# Notebook: remodelling a nanobody against a FimT family pilus protein

The target is a pilus assembly FimT family protein from Photobacterium leiognathi, and the sequence shown may be one domain of it. Proteins of this family are associated with type IV pili. The binder is a nanobody, a single antibody domain with three variable loops (CDR1 to CDR3). Its residues are numbered sequentially along the chain, not by an antibody scheme.

The binder covers a face of the target built from strand residues, including Ile45, Lys78, Asp80, Arg91 and Thr97, and the loops around them. Its charges are mixed: Arg91 lies close to Asp93, and Asp69 and Asp71 form an acidic patch. Tyr95 and Phe109 offer aromatic surface, while Thr68 and Gly46 expose backbone that can hydrogen-bond.

Target sequence: MAAPSFNNLFASNTMKRTSTELRGLIVAAKSEAVMRGTDVYLHTIGLTSTKTLTDNWCLIATTDATITDCDHSNVLYKVDGSQMTGLNIQRHDSYATIRIDKMNGQPDFNNSALPIDWITFEKESGKAPIYPL

In the starting nanobody, CDR2 faced target Asp93, Tyr95 and Phe109. CDR3 ran past Gly46, Asn56 and Thr68 to Asp71 and Asp80, where binder Arg103 formed salt bridges.

Starting nanobody: QVQLQESGGGLVQAGGSLRLSCAASGITISSLRVAWYRQTPGKQRERIAIISDGGNTLYVDSVKGRFTISRDDAKNTMYLQMNSLIPEDTAVYYCNLQKETPRKTDDFWGRGTQVTVSS

A model of the two together, with the target as the first chain:
């Protein structure tokens, strides 16, 4: 029996909420793509590959690939970093924008799966474990 | 004003090679993500290759192993080496830069260069 890592037992409410919100958006975007019969684009905005303490970021879902503004009125779903303060957060270099294919509700890049390290974050203290998506 | 100038397109026989270049002016590419897209008539542009400011690359399966994206930040220029070309690669090819700012990402596009692969 492998013991669970301490990160799952001691994760802060903010980290659990952030993970839940990000995963919820991804599930909603996949469903939306199939339901609408149109591609849905996931854009991370305000994040880089360097883990940075910031709340000026978002993850948005849109049907228009040119919408890359956290505050655009036509965003379908948003996770806004201003609601997730105190996180050191980064995004994988190659995955700032992901297209969800309307036919199967899956990402159109390698292996039809989001990378496990797409967005990672930890509390400002640096003592909280990193939450992969 | 930001300008991207593509070059290196043209007509080539199947099995041949081309090297596309894209020179940027009015913006420095060193901290930006760089991508190549292509578009055939009646379809949306598709991103076929991307290279991050950290040098990490990703390719769509249809070009992986045949195309190589690269960047020369000192020359403010990006490249797409296209080998083993097939007629299905016929398209207009666009270079693209992405600049991250708080709350939005700015995209910059070249005018495109035609690549035609004859059988």
């Amino acid at each position: 029996m492998a013991a669970p890592s301490f990160n799952n037992l001691f994760a802060s409410n903010t980290m659990k909420r952030t993970s839940t919100e990000l995963r919820g958006l991804i599930v909603a975007a996949k469903s939306e793509a199939v339901m609408r019969g149109t591609d849905v684009y996931l854009h991370t905005i305000g994040l880089t590959s360097t883990k940075t303490l910031t709340d000026n970021w978002c993850l948005i879902a849109t049907t228009d690939a040119t919408i890359t503004d956290c505050d655009h009125s036509n965003v379908l779903y948003k996770v806004d970093g201003s609601q997730m303060t105190g996180l050191n957060i980064q995004r994988h270099d190659s995955y700032a924008t992901i297209r969800i294919d309307k036919m199967n509700g899956q990402p159109d890049f390698n292996n039809s799966a989001l990378p496990i390290d797409w967005i990672t974050f930890e509390k400002e203290s640096g003592k909280a474990p990193i939450y992969p998506l | 004003q930001v300008q991207l100038q593509e070059s290196g397109g043209g007509l080539v026989q199947a099995g041949g090679s081309l090297r596309l270049s894209c020179a940027a002016s009015g913006i420095t590419i060193s901290s930006l993500r760089v991508a190549w897209y292509r578009q055939t008539p009646g379809k949306q542009r598709e991103r076929i290759a991307i290279i991050s400011d950290g040098g990490n690359t990703l390719y769509v399966d249809s070009v992986k192993g045949r195309f190589t994206i690269s960047r020369d930040d000192a020359k403010n220029t990006m490249y797409l080496q296209m080998n083993s070309l097939i007629p299905e690669d016929t398209a207009v090819y666009y270079c693209n830069l992405q600049k991250e700012t708080p709350r939005k990402t700015d995209d910059f596009w070249g005018r495109g260069t035609q690549v035609t692969v004859s059988s």

All structures and binding effects described here were computed, not measured. Each variant was compared with the template, meaning the best design so far.

## Leucine 58 to aspartate

Mutating leucine 58 to aspartate, in CDR2, had no clear predicted effect, and the template was kept. Leu58 had rested against target Tyr95 and Phe109, whereas Asp58 only grazed them. Losing a greasy contact would normally be expected to cost something, so the contacts do not explain the even result.

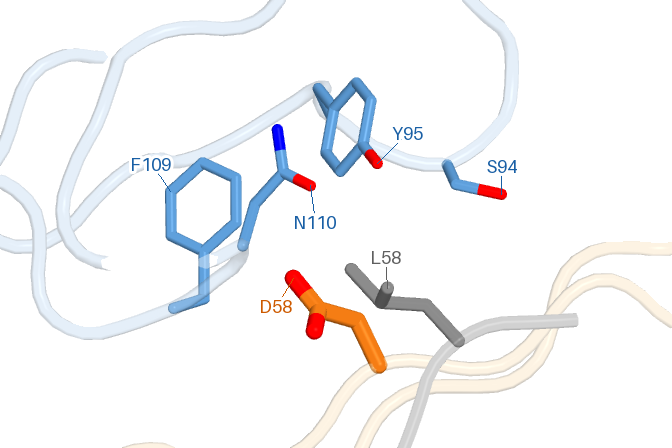
Close-up of leucine 58 to aspartate, with the old side chain gray, the new one orange, and target Ser94, Tyr95, Phe109 and Asn110 blue. In every panel, a dashed line is a polar contact in that particular model; a bond that most other predictions lack is treated as absent in the text.

## Threonine 101 to valine

With threonine 101 changed to valine in CDR3, the predicted effect was positive, and this variant became the template. The residue sat at the edge of the interface: Thr101 had lightly touched target Ile45 and Gly46, and Val101 touched only Gly46. Nearby, binder Glu100 gained a contact with target Thr48. These small changes give no firm reason for the gain.

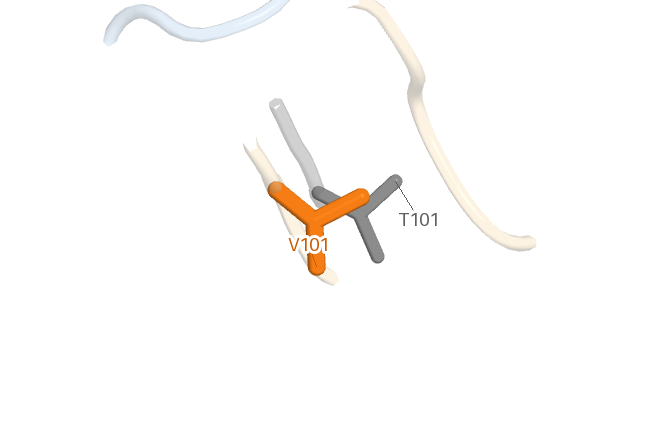
Close-up of threonine 101 to valine; no target residue is close enough to be drawn.

## Glycine 54 to serine

Replacing glycine 54 with serine, in CDR2, left predicted binding about level with the template, which stayed in place. Gly54 has no side chain and had only brushed target Asp93; Ser54 hydrogen-bonded to it. The new bond is sensible chemistry for an acidic partner, but it was apparently not enough by itself to shift the prediction.

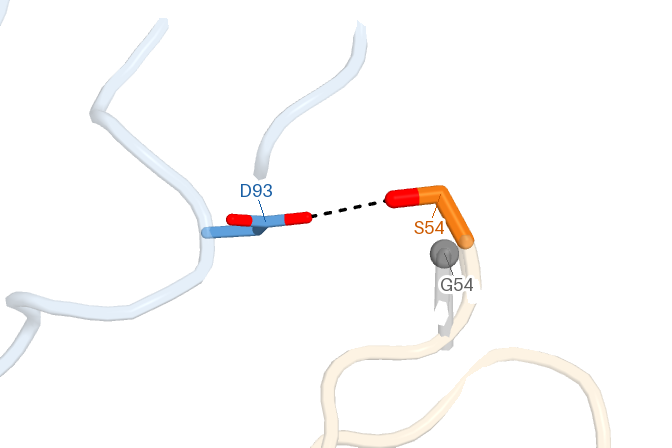
Close-up of glycine 54 to serine, with target Asp93.

## Aspartate 53 to glutamate with glycine 54 to serine

This variant paired aspartate 53 to glutamate with glycine 54 to serine, both in CDR2. It was predicted to boost binding and became the template. Asp53 had only an unfavorable closeness to target Asp93, which is also negative. Glu53 kept that drawback but formed a salt bridge with target Arg91, and Ser54 again hydrogen-bonded to Asp93. Since the serine alone had made no difference on this same template, the glutamate probably mattered, perhaps because its longer side chain could reach Arg91.

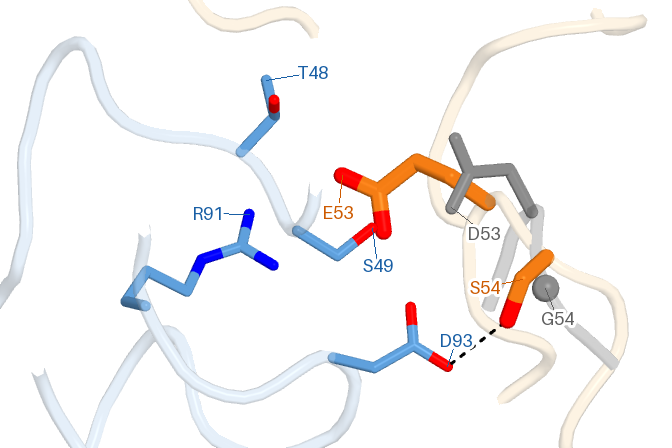
Close-up of aspartate 53 to glutamate and glycine 54 to serine, with target Thr48, Ser49, Arg91 and Asp93.

## Threonine 105 to alanine

Threonine 105 to alanine, in CDR3, was predicted to diminish binding severely, so the template stood. Thr105 had paired with target Thr68 through backbone hydrogen bonds. The model could not place the alanine variant reliably, so there are no new contacts to compare. Alanine also has a backbone able to form such bonds, so their loss is not an obvious consequence of the mutation; the smaller, nonpolar side chain may have supported this stretch less well.

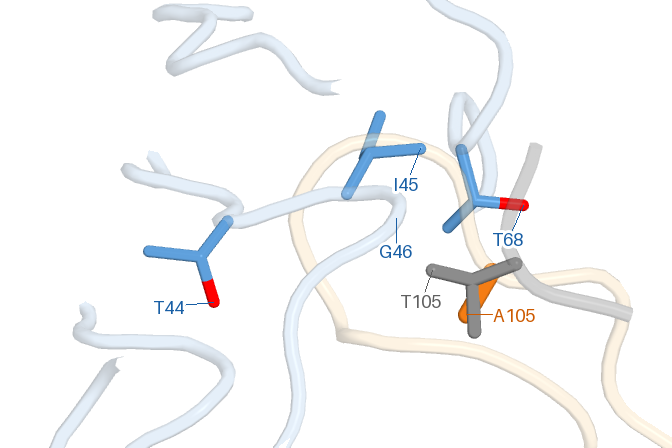
Close-up of threonine 105 to alanine, laid onto the earlier design's pose, with target Thr44, Ile45, Gly46 and Thr68.

## Valine 101 to threonine

Returning valine 101 to threonine was, by the model, more likely to bind than the template, and it was carried forward. Thr101 again lightly touched target Ile45 as well as Gly46. Glu100 gained a contact with Ile45 but lost those with Leu47 and Thr48, along with a salt bridge to Arg91. On contacts alone this looks like a net loss. Both directions of this swap were favored, each in a different CDR2 context, so position 101 supports no simple rule.

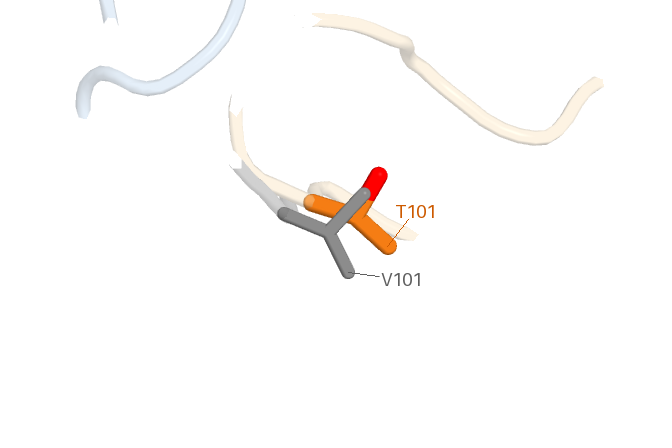
Close-up of valine 101 to threonine; no target residue is close enough to be drawn.

## Glutamate 53 to asparagine with aspartate 107 to asparagine

Here glutamate 53 in CDR2 and aspartate 107 in CDR3 both became asparagine. The variant was expected to be a far weaker binder, and the template was retained. Glu53 had held target Arg91 in a salt bridge; uncharged Asn53 could not, and merely skimmed Asp93. Asn107 gained a hydrogen bond to target Thr68, but binder Arg103 lost a backbone pairing with target Asn56. Losing the charge at 53 is a plausible contributor, though the two mutations were not separated.

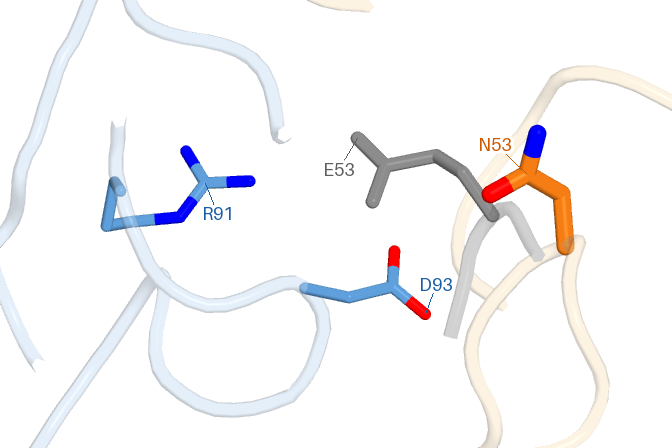
Close-up of glutamate 53 to asparagine, with target Arg91 and Asp93.

## Leucine 58 to aspartate, on the updated template

Leucine 58 to aspartate was tried again, now beside Glu53 and Ser54. This time the predicted effect was negative, and the template did not change. Asp58 hydrogen-bonded to target Ser94 but gave up Leu58's contacts with Tyr95 and Phe109. The whole pose shifted, and binder Arg33 lost its contact with target Ala96, while Arg47 exchanged its bond to the Thr97 backbone for one to that of Ser94. The single new bond probably did not repay the lost contacts.

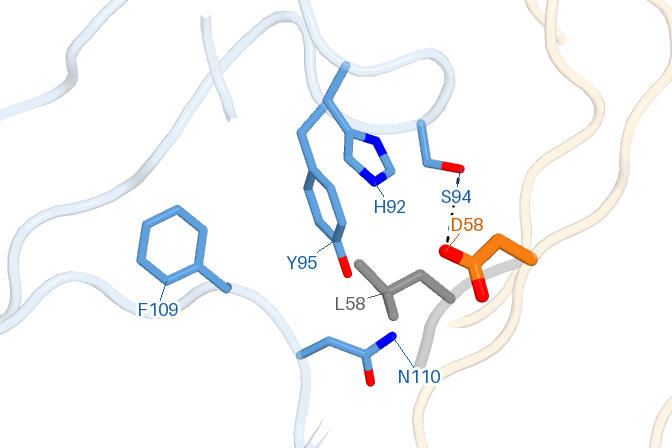
Close-up of leucine 58 to aspartate, with target His92, Ser94, Tyr95, Phe109 and Asn110.

## Tyrosine 59 to glutamate with threonine 105 to glutamate

Tyrosine 59, at the end of CDR2, and threonine 105, in CDR3, were both changed to glutamate. Predicted binding fell drastically, leaving the template unchanged. Tyr59 had only lightly touched target Phe109, while Thr105 had carried the backbone pairing with Thr68. No reliable placement was obtained for the variant. A negative side chain at 105 would sit near acidic Asp69, which may be unfavorable, but the share of each mutation is unknown.

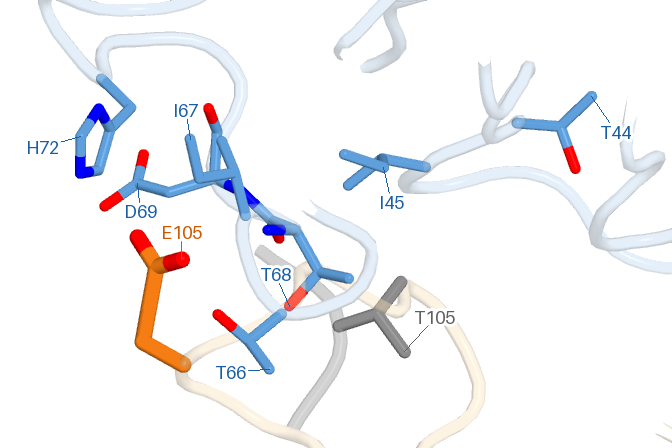
Close-up of threonine 105 to glutamate, laid onto the earlier design's pose, with target Thr44, Ile45, Thr66, Ile67, Thr68, Asp69 and His72.

## Serine 54 to arginine

Serine 54 to arginine was predicted to weaken binding, so the template remained. Ser54 had bonded to target Asp93 through both backbone and side chain. Arg54 bonded to Ser49 instead, even though its positive charge might have been expected to suit Asp93. Glu53 lost its salt bridge with Arg91, while Glu100 picked one up. The much larger side chain may simply have disturbed the compact arrangement around Asp93.

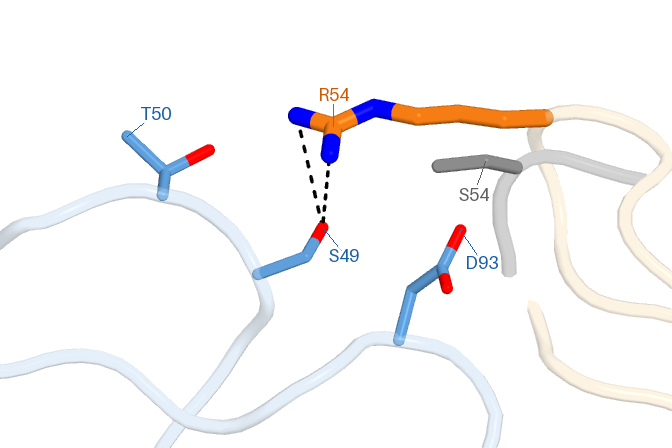
Close-up of serine 54 to arginine, with target Ser49, Thr50 and Asp93.

## Proline 102 to asparagine with threonine 105 to serine

Two CDR3 residues changed here: proline 102 to asparagine and threonine 105 to serine. The model judged the variant much less likely to bind, and the template was kept. Ser105 preserved the backbone bonds to target Thr68. Asn102 replaced Pro102's contact with target Asn56 by a hydrogen bond, but neighboring Arg103 lost both its contact and its backbone pairing with that residue. Asparagine is more flexible than proline, which may have loosened this stretch; the serine's part cannot be isolated.

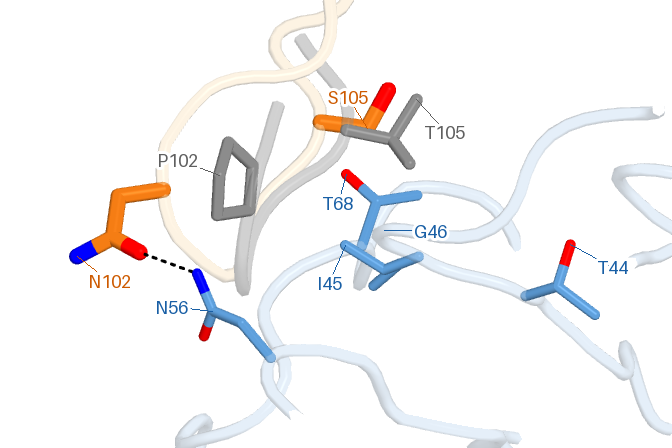
Close-up of proline 102 to asparagine and threonine 105 to serine, with target Thr44, Ile45, Gly46, Asn56 and Thr68.

## Valine 34 to methionine with leucine 58 to aspartate

Valine 34 to methionine, in CDR1, was combined with leucine 58 to aspartate. The variant was predicted to be a far stronger binder and became the template. Neither Val34 nor Met34 had a steady contact with the target. Asp58, however, now hydrogen-bonded to target Tyr95 and to the backbone of Asn110 while still resting against Tyr95 and Phe109. Binder Ile50 also met Tyr95, and Lys64 bonded to Asn111. Aspartate alone had done worse on the same template, so its benefit seems to depend on Met34, perhaps through packing inside the binder. Methionine alone was not tested.

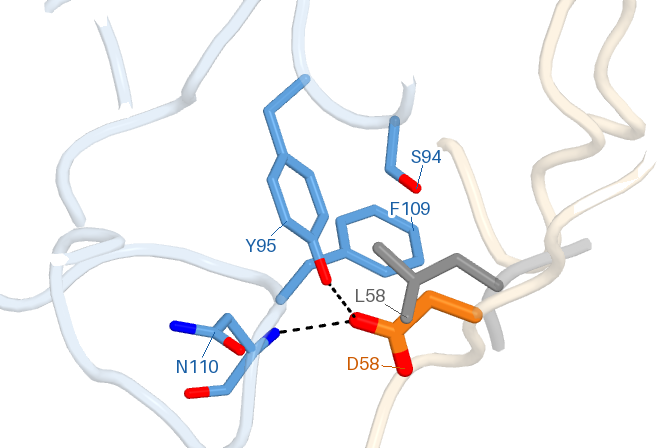
Close-up of leucine 58 to aspartate, with target Ser94, Tyr95, Phe109 and Asn110.

## Glutamate 53 to lysine with aspartate 58 to tyrosine

In CDR2, glutamate 53 became lysine and aspartate 58 became tyrosine. The predicted effect was strongly negative, and the template held. Glu53 had paired with target Arg91, and Asp58 had bonded to Tyr95 and the Asn110 backbone. The variant had no dependable pose. Lysine would put a positive charge near Arg91, a likely source of repulsion, but tyrosine may have contributed too.

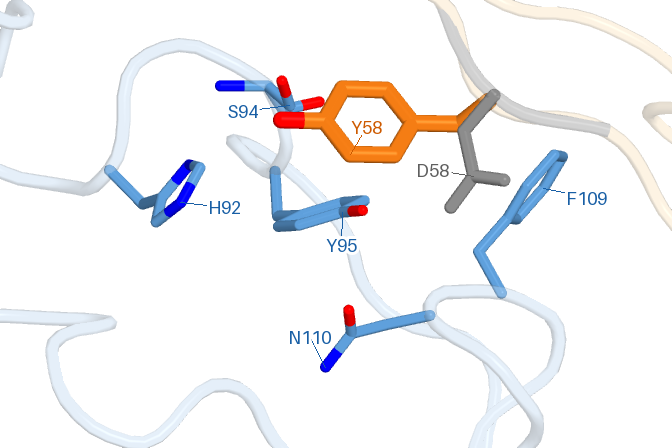
Close-up of aspartate 58 to tyrosine, laid onto the earlier design's pose, with target His92, Ser94, Tyr95, Phe109 and Asn110.

## Leucine 32 to asparagine

Leucine 32 to asparagine, in CDR1, was expected to give a much weaker binder; the template was not replaced. Neither side chain had a steady contact with the target. The losses appeared elsewhere: Asp58 lost its contact with target Tyr95 and its bond to the Asn110 backbone, and Lys64 lost Asn111. Leu32 may therefore help to shape the binder from within, a role poorly suited to polar asparagine.

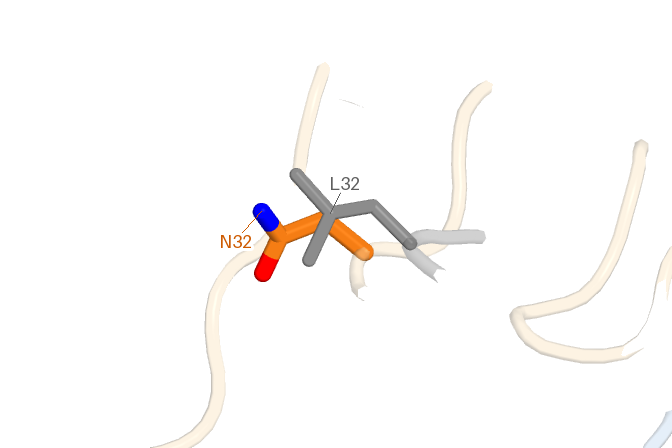
Close-up of leucine 32 to asparagine; no target residue is close enough to be drawn.

## Arginine 33 to serine with lysine 104 to aspartate

Arginine 33 in CDR1 became serine, and lysine 104 in CDR3 became aspartate. Together they were predicted to diminish binding greatly, and the template was kept. Arg33 had rested on target Ala96, despite lying near like-charged Arg91; Ser33 made only faint contact. Lys104 had lain along target Asp69, where Asp104 would bring negative charge toward negative charge. That mismatch is a reasonable partial explanation, but the mutations were tested only as a pair.

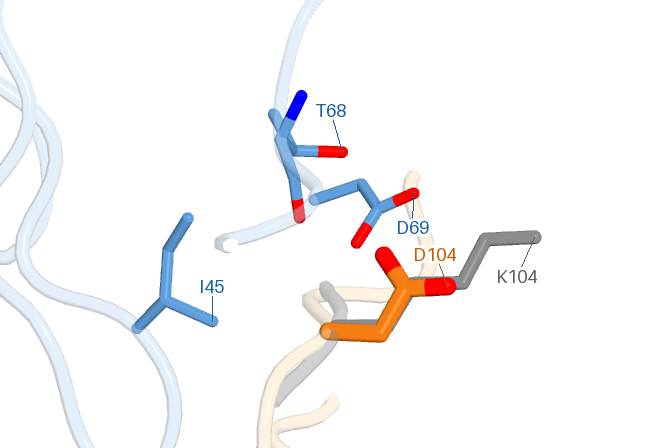
Close-up of lysine 104 to aspartate, with target Ile45, Thr68 and Asp69.

## Serine 52 to histidine

Serine 52 to histidine, in CDR2, was predicted to be strongly detrimental, and the template stayed. Ser52 had hydrogen-bonded to target Asp93. His52 bonded to that residue's backbone instead and also touched Ser94. Around it, Arg47 lost its bond to the Thr97 backbone and its salt bridge with Asp108, and Ile50 lost Tyr95. The bulkier ring probably crowded a spot that suited small serine.

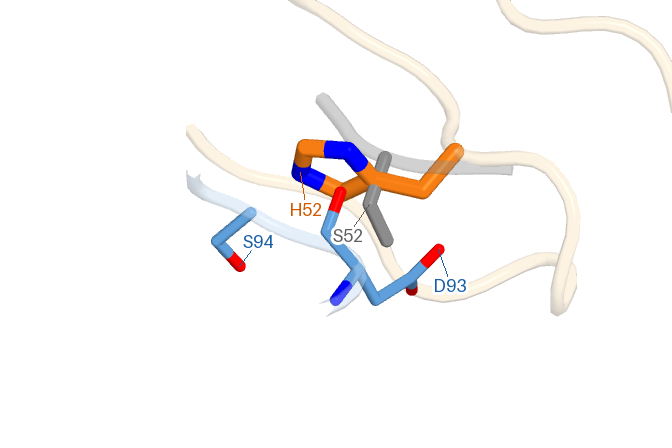
Close-up of serine 52 to histidine, with target Asp93 and Ser94.

## The final design

The best design overall was the variant that joined Met34 and Asp58, on a template already carrying Glu53 and Ser54. Position 101 was threonine, as at the start. It was predicted to be a far stronger binder than the starting nanobody, with a confidently modelled interface.

Final nanobody: QVQLQESGGGLVQAGGSLRLSCAASGITISSLRMAWYRQTPGKQRERIAIISESGNTDYVDSVKGRFTISRDDAKNTMYLQMNSLIPEDTAVYYCNLQKETPRKTDDFWGRGTQVTVSS

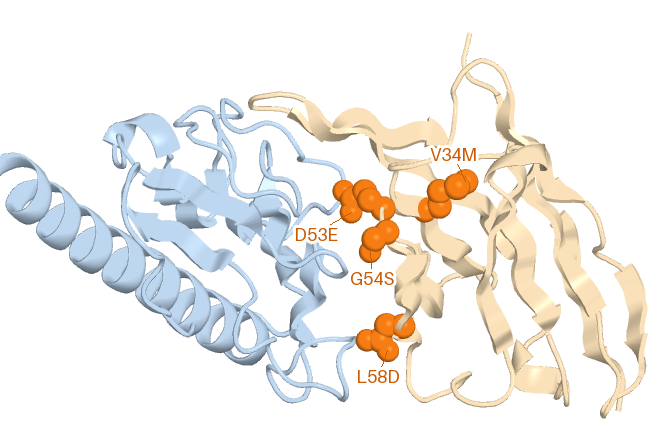
The whole final complex, with the target pale blue, the binder pale orange, and the side chains that differ from the start shown as orange spheres.

## What this target wants from a binder

The predictions favor a CDR2 that handles target Arg91 and Asp93 together. Position 53 suits a negative side chain long enough to reach Arg91: glutamate was favored, while asparagine and lysine appeared in much weaker variants, each alongside another mutation. Positions 52 and 54 suit small, hydroxyl-bearing serine beside Asp93; histidine at 52 and arginine at 54 were both disfavored. Binder Asn56 also bonds to Asp93, but was never varied.

Position 58 depends on its surroundings. Aspartate can serve Tyr95, Phe109 and Asn110, but was strongly favored only together with Met34. Leu32, also without steady target contact, seems worth keeping as a nonpolar support.

In CDR3, Thr105 pairs with the backbone of Thr68, and every replacement tried there went with a large predicted loss, though only alanine was tested alone. Pro102 and Lys104 look worth keeping, with less certainty because each was changed alongside another residue. Arg103, untested, faces Asp71 and Asp80, where positive charge makes sense. The predictions advise against adding negative charge near Asp69, bulk near Asp93, or positive charge near Arg91 without a compensating contact.